The starting design was a nanobody that sat against a largely helical surface of an RNA-binding protein from an unclassified Bacteroidota organism, possibly a single domain of that protein. All structures and outcomes reported here were computed, and they remain plausible predictions that no experiment has checked.

Target sequence: MSDELKLKLLLKMMFREMSLDRRFQETKVYGIWESTVGEAVAKRTQNLRVQNGTLYVSVDSSVLRSELQYAKYRLIRLLNSKMRSDAIKDIVFH

Starting nanobody sequence: DVQLQASGGGSVQAGGSLRLSCVASQNLDDFASVGWYRQVPGSQRERVALIEFVVISYAGSVEGRFTISRDNAKNSIYLQMNNLKPEDSAVYYCRAELFSAYWGQGTQVTVSS

Here is the predicted structure of the unmutated complex.
């Protein structure tokens, strides 16, 4: 196996490991959602999914959705603070 | 380290009012929840009023009589207590939580018949 091929393989393994770590950090949000937003919000959360640093949240109350949207950047700060990371870049409510 | 300083307790007759204050050493928006608990000797601390993110909740025994509020500019949480009953006598603690719960020093509320 050539030295060029060995280096290419090592770099590929490093990038894969970095990508897996990023995905792991993002998924921490599922474990801390209720402790961040409280039981009342968590019970009205129909779906919660993260992809590429964006958290997608479905809530079954239009009033609550509006309140959450108004407080979006505070929510991002709280989630990231609790996860000790900056994995969440944005939140989309629907 | 988060510091919470509670004040405003005292003695009042039943039907009276008191307003509790709690000053935090940092911005209240840094916490997932802030609020008030109370404790009678020999019992566990019980929730009185809580602000969890954007939702306010009360213990059933105080709903309609107590009102929690906050003033971010003053890093302060308030509990307005109206129509006080002897059963409301307790040490009241303010609480703020993100990772861990931080507690203020208690303030005594005593309601006499």
């Amino acid at each position: 196996m050539s030295d060029e091929l060995k280096l290419k393989l090592l770099l590929k393994m490093m990038f894969r490991e970095m990508s897996l770590d990023r995905r792991f950090q993002e998924t921490k949000v599922y474990g801390i959602w209720e402790s961040t937003v409280g039981e009342a919000v968590a019970k009205r959360t129909q779906n919660l999914r993260v992809q590429n640093g964006t958290l997608y949240v479905s809530v079954d109350s239009s009033v609550l959705r509006s309140e959450l949207q108004y407080a979006k950047y505070r929510l991002i700060r709280l989630l990231n603070s609790k996860m000790r990371s900056d994995a969440i870049k944005d939140i989309v409510f629907h | 380290d988060v510091q919470l300083q509670a004040s405003g307790g005292g003695s009042v007759q039943a039907g009276g009012s008191l307003r509790l204050s709690c000053v935090a050493s940092q911005n209240l928006d840094d916490f997932a929840s802030v609020g008030w608990y109370r404790q009678v000797p020999g019992s566990q601390r019980e929730r009185v009023a809580l602000i969890e993110f954007v939702v306010i909740s009360y213990a059933g025994s105080v709903e309609g009589r107590f009102t929690i509020s906050r003033d971010n500019a003053k890093n302060s949480i308030y509990l307005q207590m109206n129509n006080l009953k002897p059963e409301d006598s307790a040490v009241y603690y303010c609480r703020a939580e993100l990772f861990s719960a931080y507690w203020g020093q208690g303030t005594q509320v005593t309601v006499s018949s």

Residues are numbered sequentially along each chain, without an antibody scheme. In the nanobody's CDR1, D29 and F31 engaged target R74, and A32 rested on target T36. From CDR2, F53 lay among several mostly nonpolar target residues, while E52 and V55 met target G38 and A40. In CDR3, L98 and F99 reached target K82 and R84. Framework residue R70 lay near the like charge of target R74. Each candidate was built on the best design so far, the incumbent, and compared with it. Substitutions always refer to the nanobody.

The first candidate carried D29->Q, replacing a CDR1 aspartate that lay against target R74 and formed a salt bridge with it. It ranked lower than the incumbent, and no reliable binding arrangement emerged. Glutamine can form hydrogen bonds but is neutral, so the loss of charge pairing with the arginine was the likely cause.

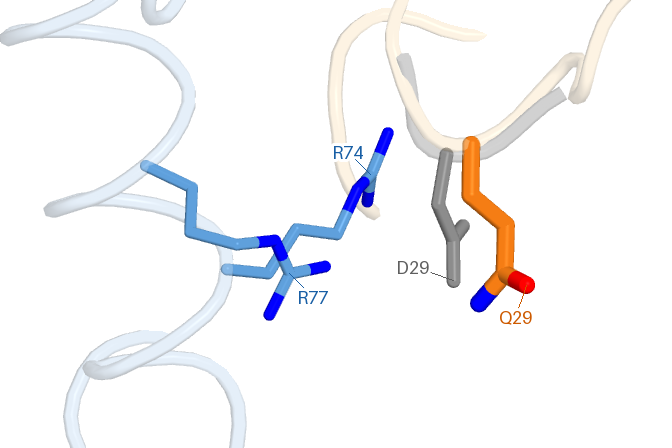
D29->Q overlaid on the earlier design's pose near target R74 and R77, with the old side chain gray, the new one orange and target residues blue. In every panel, a dashed line is a polar contact in that particular model; a bond that most other predictions lack is treated as absent in the text.

D30->W altered the next CDR1 position, where aspartate only grazed target L78. This candidate was far inferior by the score and could not be placed on the target with confidence. The large indole ring may have needed more room than this edge of the interface offered.

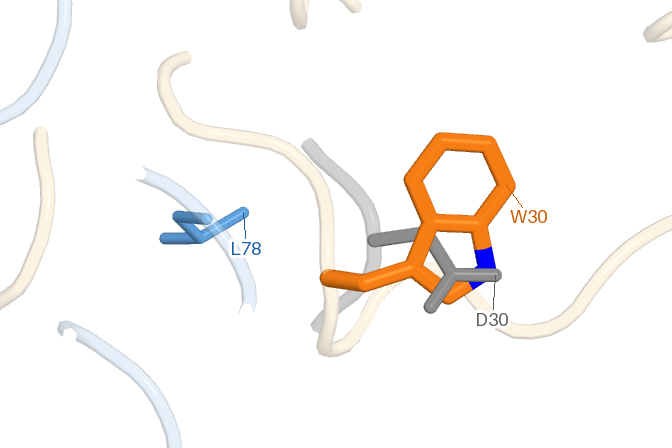
D30->W overlaid on the earlier pose, beside target L78.

F53->D changed the CDR2 phenylalanine that contacted target V37, L68, A71, R74, L75 and L78, and whose backbone hydrogen-bonded to R74. The substitution was predicted to weaken binding greatly, and the pose became uncertain. A short carboxylate would cover little of this hydrophobic patch and would be costly to remove from water.

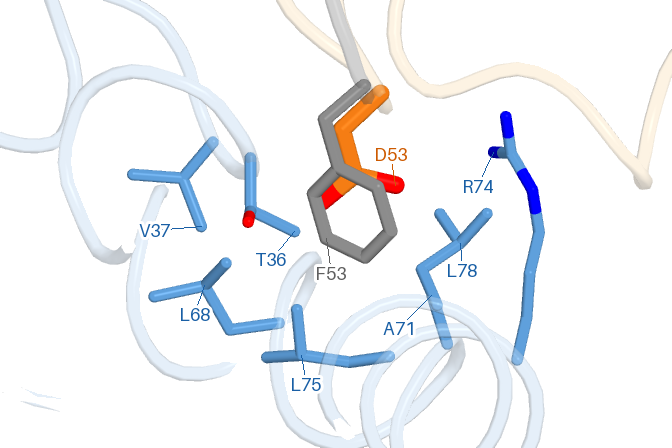
F53->D overlaid on the earlier pose, among target V37, L68, A71, R74, L75 and L78.

F53->E put a longer acidic side chain in place of the same ring. It ranked far lower, again without a dependable pose. Evidently neither the extra methylene nor the nearby positive charge of target R74 made an acid acceptable among the leucines and valine.

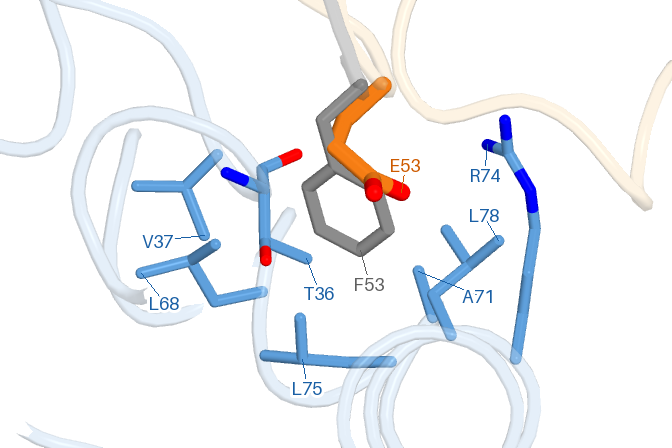
F53->E overlaid on the earlier pose, with target V37, L68, R74, L75 and L78.

In A32->M, methionine replaced the small CDR1 residue resting on target T36. The candidate was far inferior by the score, and its position on the target was unresolved. Alanine probably allowed the loop to approach the helix closely, leaving no space for a long side chain.

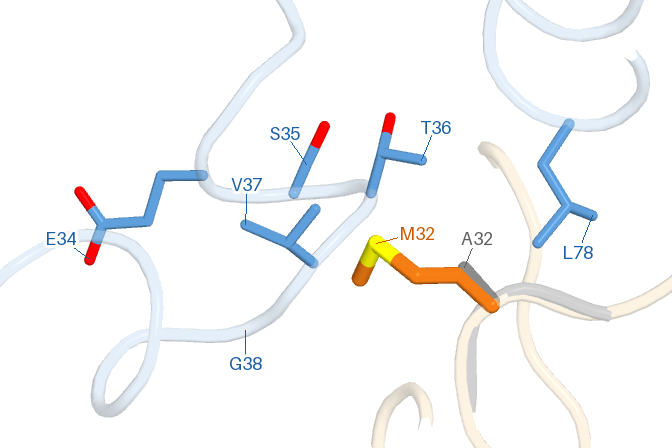
A32->M overlaid on the earlier pose, near target S35, T36, V37 and L78.

F53->H exchanged the phenyl ring on the patch around target L75 for an imidazole. Predicted binding weakened sharply, and no trustworthy pose was obtained. Histidine is also flat and aromatic, but it is smaller and has polar nitrogens, which suggested that nonpolar character mattered more here than ring shape.

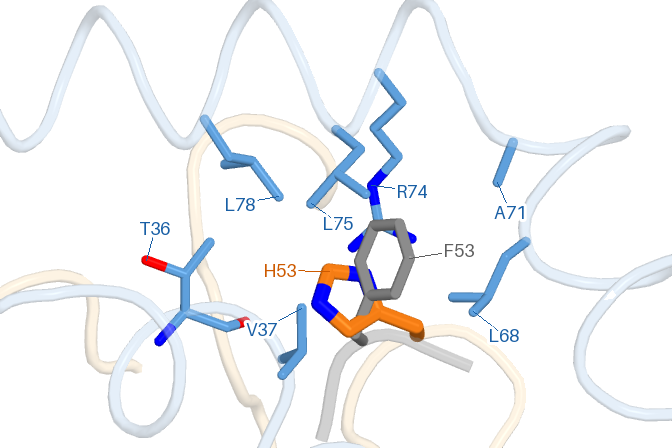
F53->H overlaid on the earlier pose, among target V37, L68, A71, L75 and L78.

A32->H placed histidine where alanine touched target T36. This candidate ranked lower, though by less than the methionine variant, and it also lacked a well-defined pose. The two replacements differed in polarity but were both much larger than alanine, consistent with a limit on size.

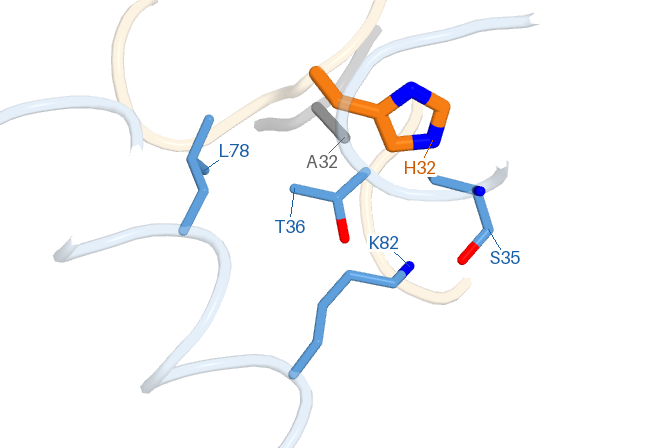
A32->H with target S35, T36, L78 and K82.

With D29->Y, an aromatic residue replaced the salt-bridge partner of target R74. The result was far inferior by the score, with no credible placement. Tyrosine can stack against arginine, but any such interaction apparently could not substitute for the negative charge.

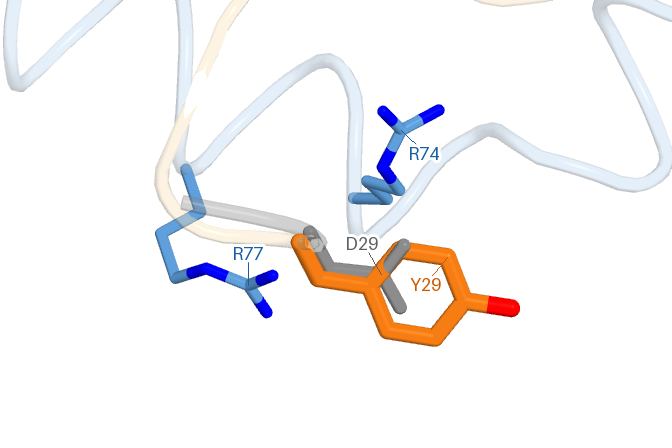
D29->Y near target R74 and R77.

D29->P introduced proline in place of the same aspartate beside target R74. It was predicted to weaken binding substantially and left the pose in doubt. Like glutamine and tyrosine, proline could not form the salt bridge, and its ring may also have distorted the CDR1 backbone.

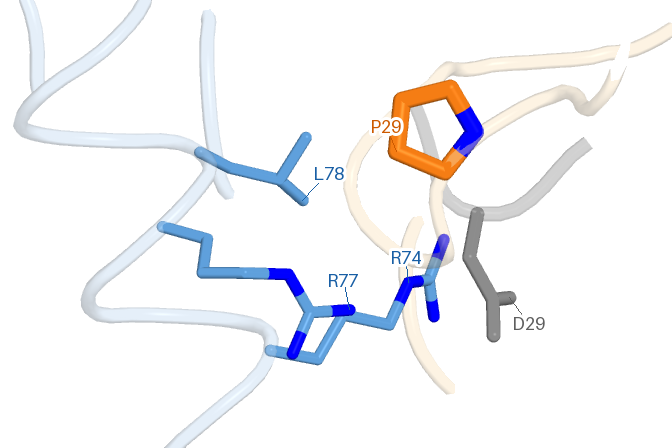
D29->P overlaid on the earlier pose, near target R74, R77 and L78.

D30->T replaced the aspartate that skimmed target L78. The candidate ranked higher and became the incumbent. Threonine made only the same marginal contact, so the contacts did not explain the gain. A compact, uncharged residue may have suited the neighborhood of a leucine better than either a carboxylate or a bulky tryptophan.

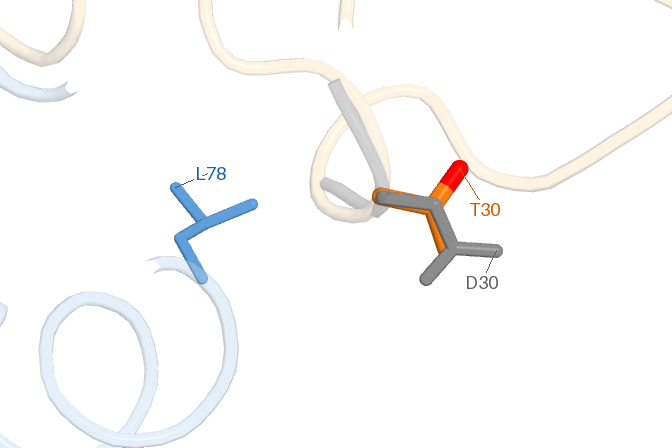
D30->T beside target L78.

The next candidate combined F53->I + L98->H. F53 had occupied the hydrophobic patch, while L98 in CDR3 had lain against target K82 and hydrogen-bonded to it through the backbone. The pair was superior by the score, and both substitutions were carried forward. I53 touched only target R74 and L75, and its backbone hydrogen bond was gone. H98 kept the backbone bond to K82 and added a hydrogen bond to target S81. CDR2 also changed its footing: V54 gained contact with target E67 and L68, whereas E52 and V55 left target G38 and A40. Isoleucine plausibly preserved the nonpolar fit while histidine supplied a partner for the serine, but neither was tested alone, so the gain could not be assigned to either.

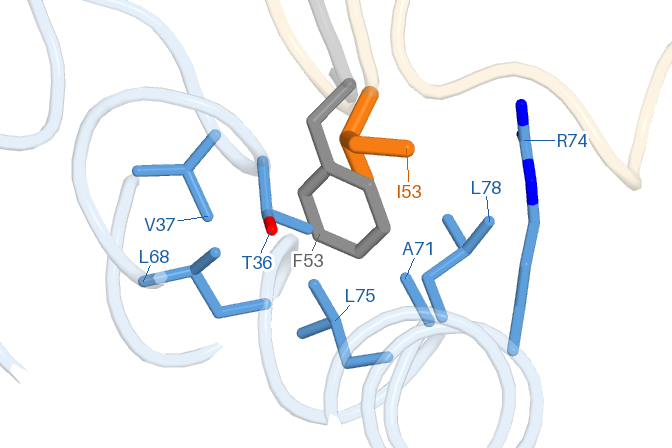
F53->I with target V37, L68, A71, R74, L75 and L78.

I53->K + F99->N changed the isoleucine on target R74 and L75 together with the CDR3 phenylalanine, which by then lay against target S81 and K82. This combination ranked far lower and gave no convincing pose. Lysine would bring a positive charge next to an arginine and a leucine, and asparagine would offer less nonpolar surface than phenylalanine. Either or both could have been responsible.

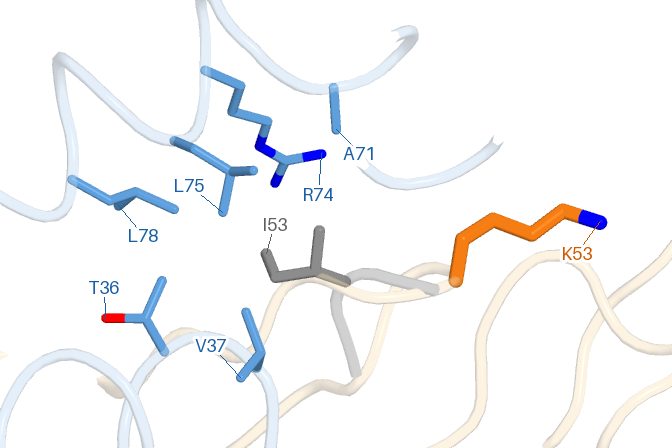
I53->K with target V37, A71, R74, L75 and L78.

F99->I changed only the ring that contacted target S81 and K82. It was predicted to strengthen binding and was adopted into the incumbent. I99 kept the contact with K82 but no longer reached S81. A branched aliphatic residue may have fitted well along the hydrocarbon part of the lysine, although the contacts alone did not account for the improvement.

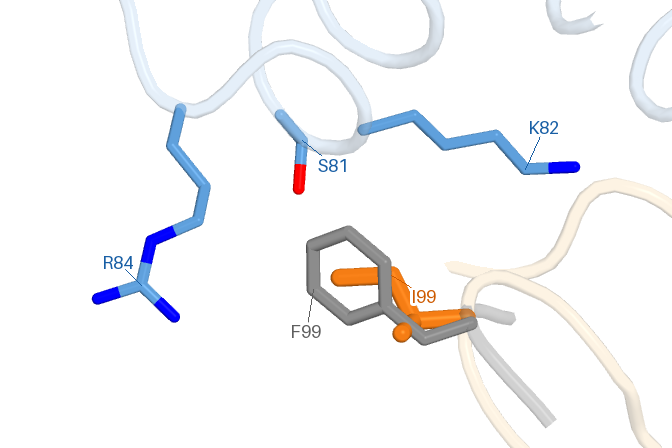
F99->I near target S81, K82 and R84.

F31->L altered a CDR1 residue whose contact with the target was a backbone hydrogen bond to R74. The candidate was inferior by the score, and F31 was retained. L31 preserved that bond, but the interface shifted around it. D29 no longer packed against target R74, and H98 lost both its packing on target L78 and its hydrogen bond to S81. In exchange, I53 gained contacts with target R74 and L78, and nanobody E97 formed a salt bridge with target K82. The phenyl ring may therefore have helped indirectly, by positioning the loops.

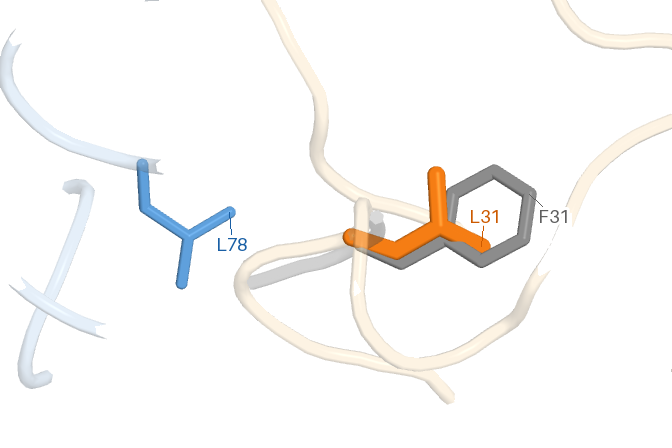
F31->L near target L78.

I53->A shortened the CDR2 side chain that, in the incumbent, rested on target L75. Predicted binding weakened greatly, and the nanobody had no well-supported pose. Alanine is nonpolar, but its single methyl group was probably too small to reach the leucine. Taken with the earlier variants, this suggested that position 53 needed bulk as well as hydrophobicity.

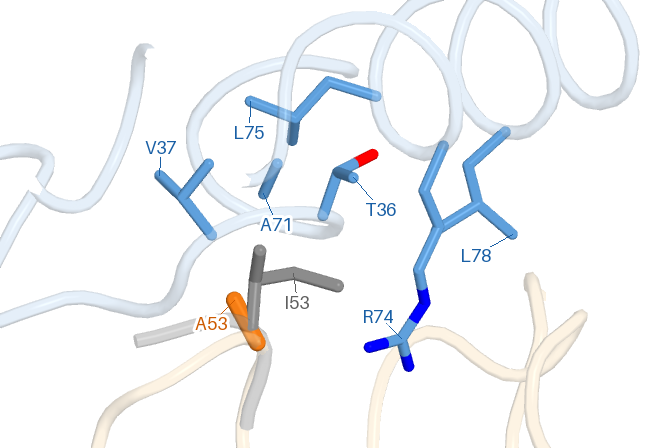
I53->A overlaid on the earlier pose, among target V37, A71, R74, L75 and L78.

S33->R lengthened a CDR1 residue that had made no persistent contact with the target. The candidate ranked higher and became the incumbent. R33 formed a hydrogen bond to the backbone of target S35. Arginine's reach probably allowed it to donate to a main-chain carbonyl too distant for serine, adding a contact at the rim of the site.

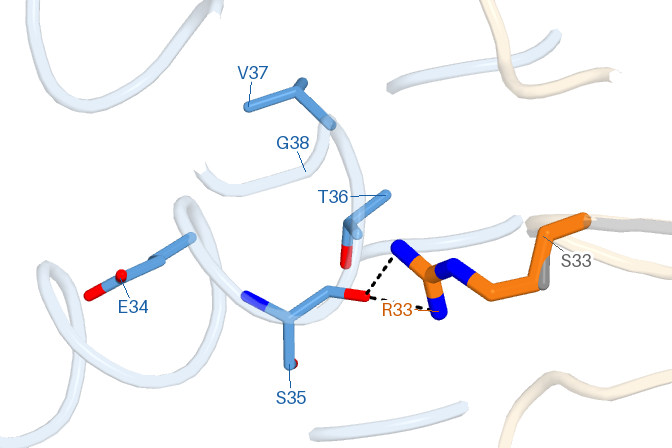
S33->R near target E34, S35, T36, V37 and G38.

The best design overall thus carried D30->T + S33->R + F53->I + L98->H + F99->I. It ranked far higher than the starting design, and its interface was modelled with confidence.

Final nanobody sequence: DVQLQASGGGSVQAGGSLRLSCVASQNLDTFARVGWYRQVPGSQRERVALIEIVVISYAGSVEGRFTISRDNAKNSIYLQMNNLKPEDSAVYYCRAEHISAYWGQGTQVTVSS

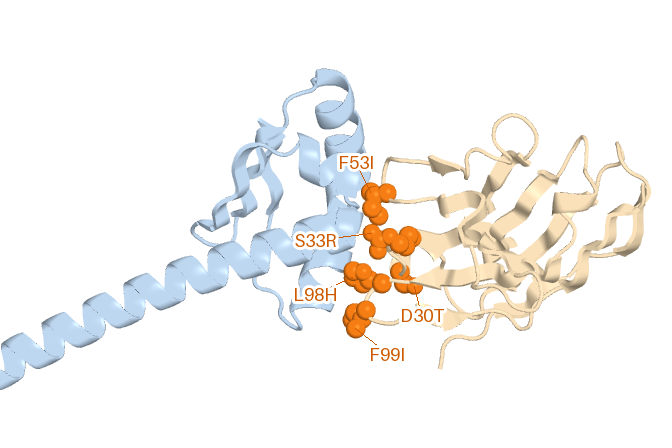
The whole final complex, with the target pale blue, the nanobody pale orange and side chains that differ from the start shown as orange spheres.

The predictions favored an interface built around target R74 and the hydrophobic surface beside it. On the nanobody, this meant aspartate at position 29 for the salt bridge, phenylalanine at 31 with its backbone bonded to R74, and a sizeable nonpolar residue at 53 against target L75, supported by V54 on target E67 and L68. Along the neighboring helix, they favored a small residue at 32 against target T36 and a long hydrogen-bond donor at 33 reaching the backbone of S35. Compact, neutral threonine was preferred at 30. In CDR3, the best design used isoleucine at 99 against target K82 and histidine at 98 to engage target L78, S81 and K82, although the histidine's own contribution was never isolated. The changes to avoid, on these predictions, were removing the acid at 29, adding bulk at 30 or 32, exchanging the ring at 31 for leucine, and placing a charged, polar or very small side chain at 53.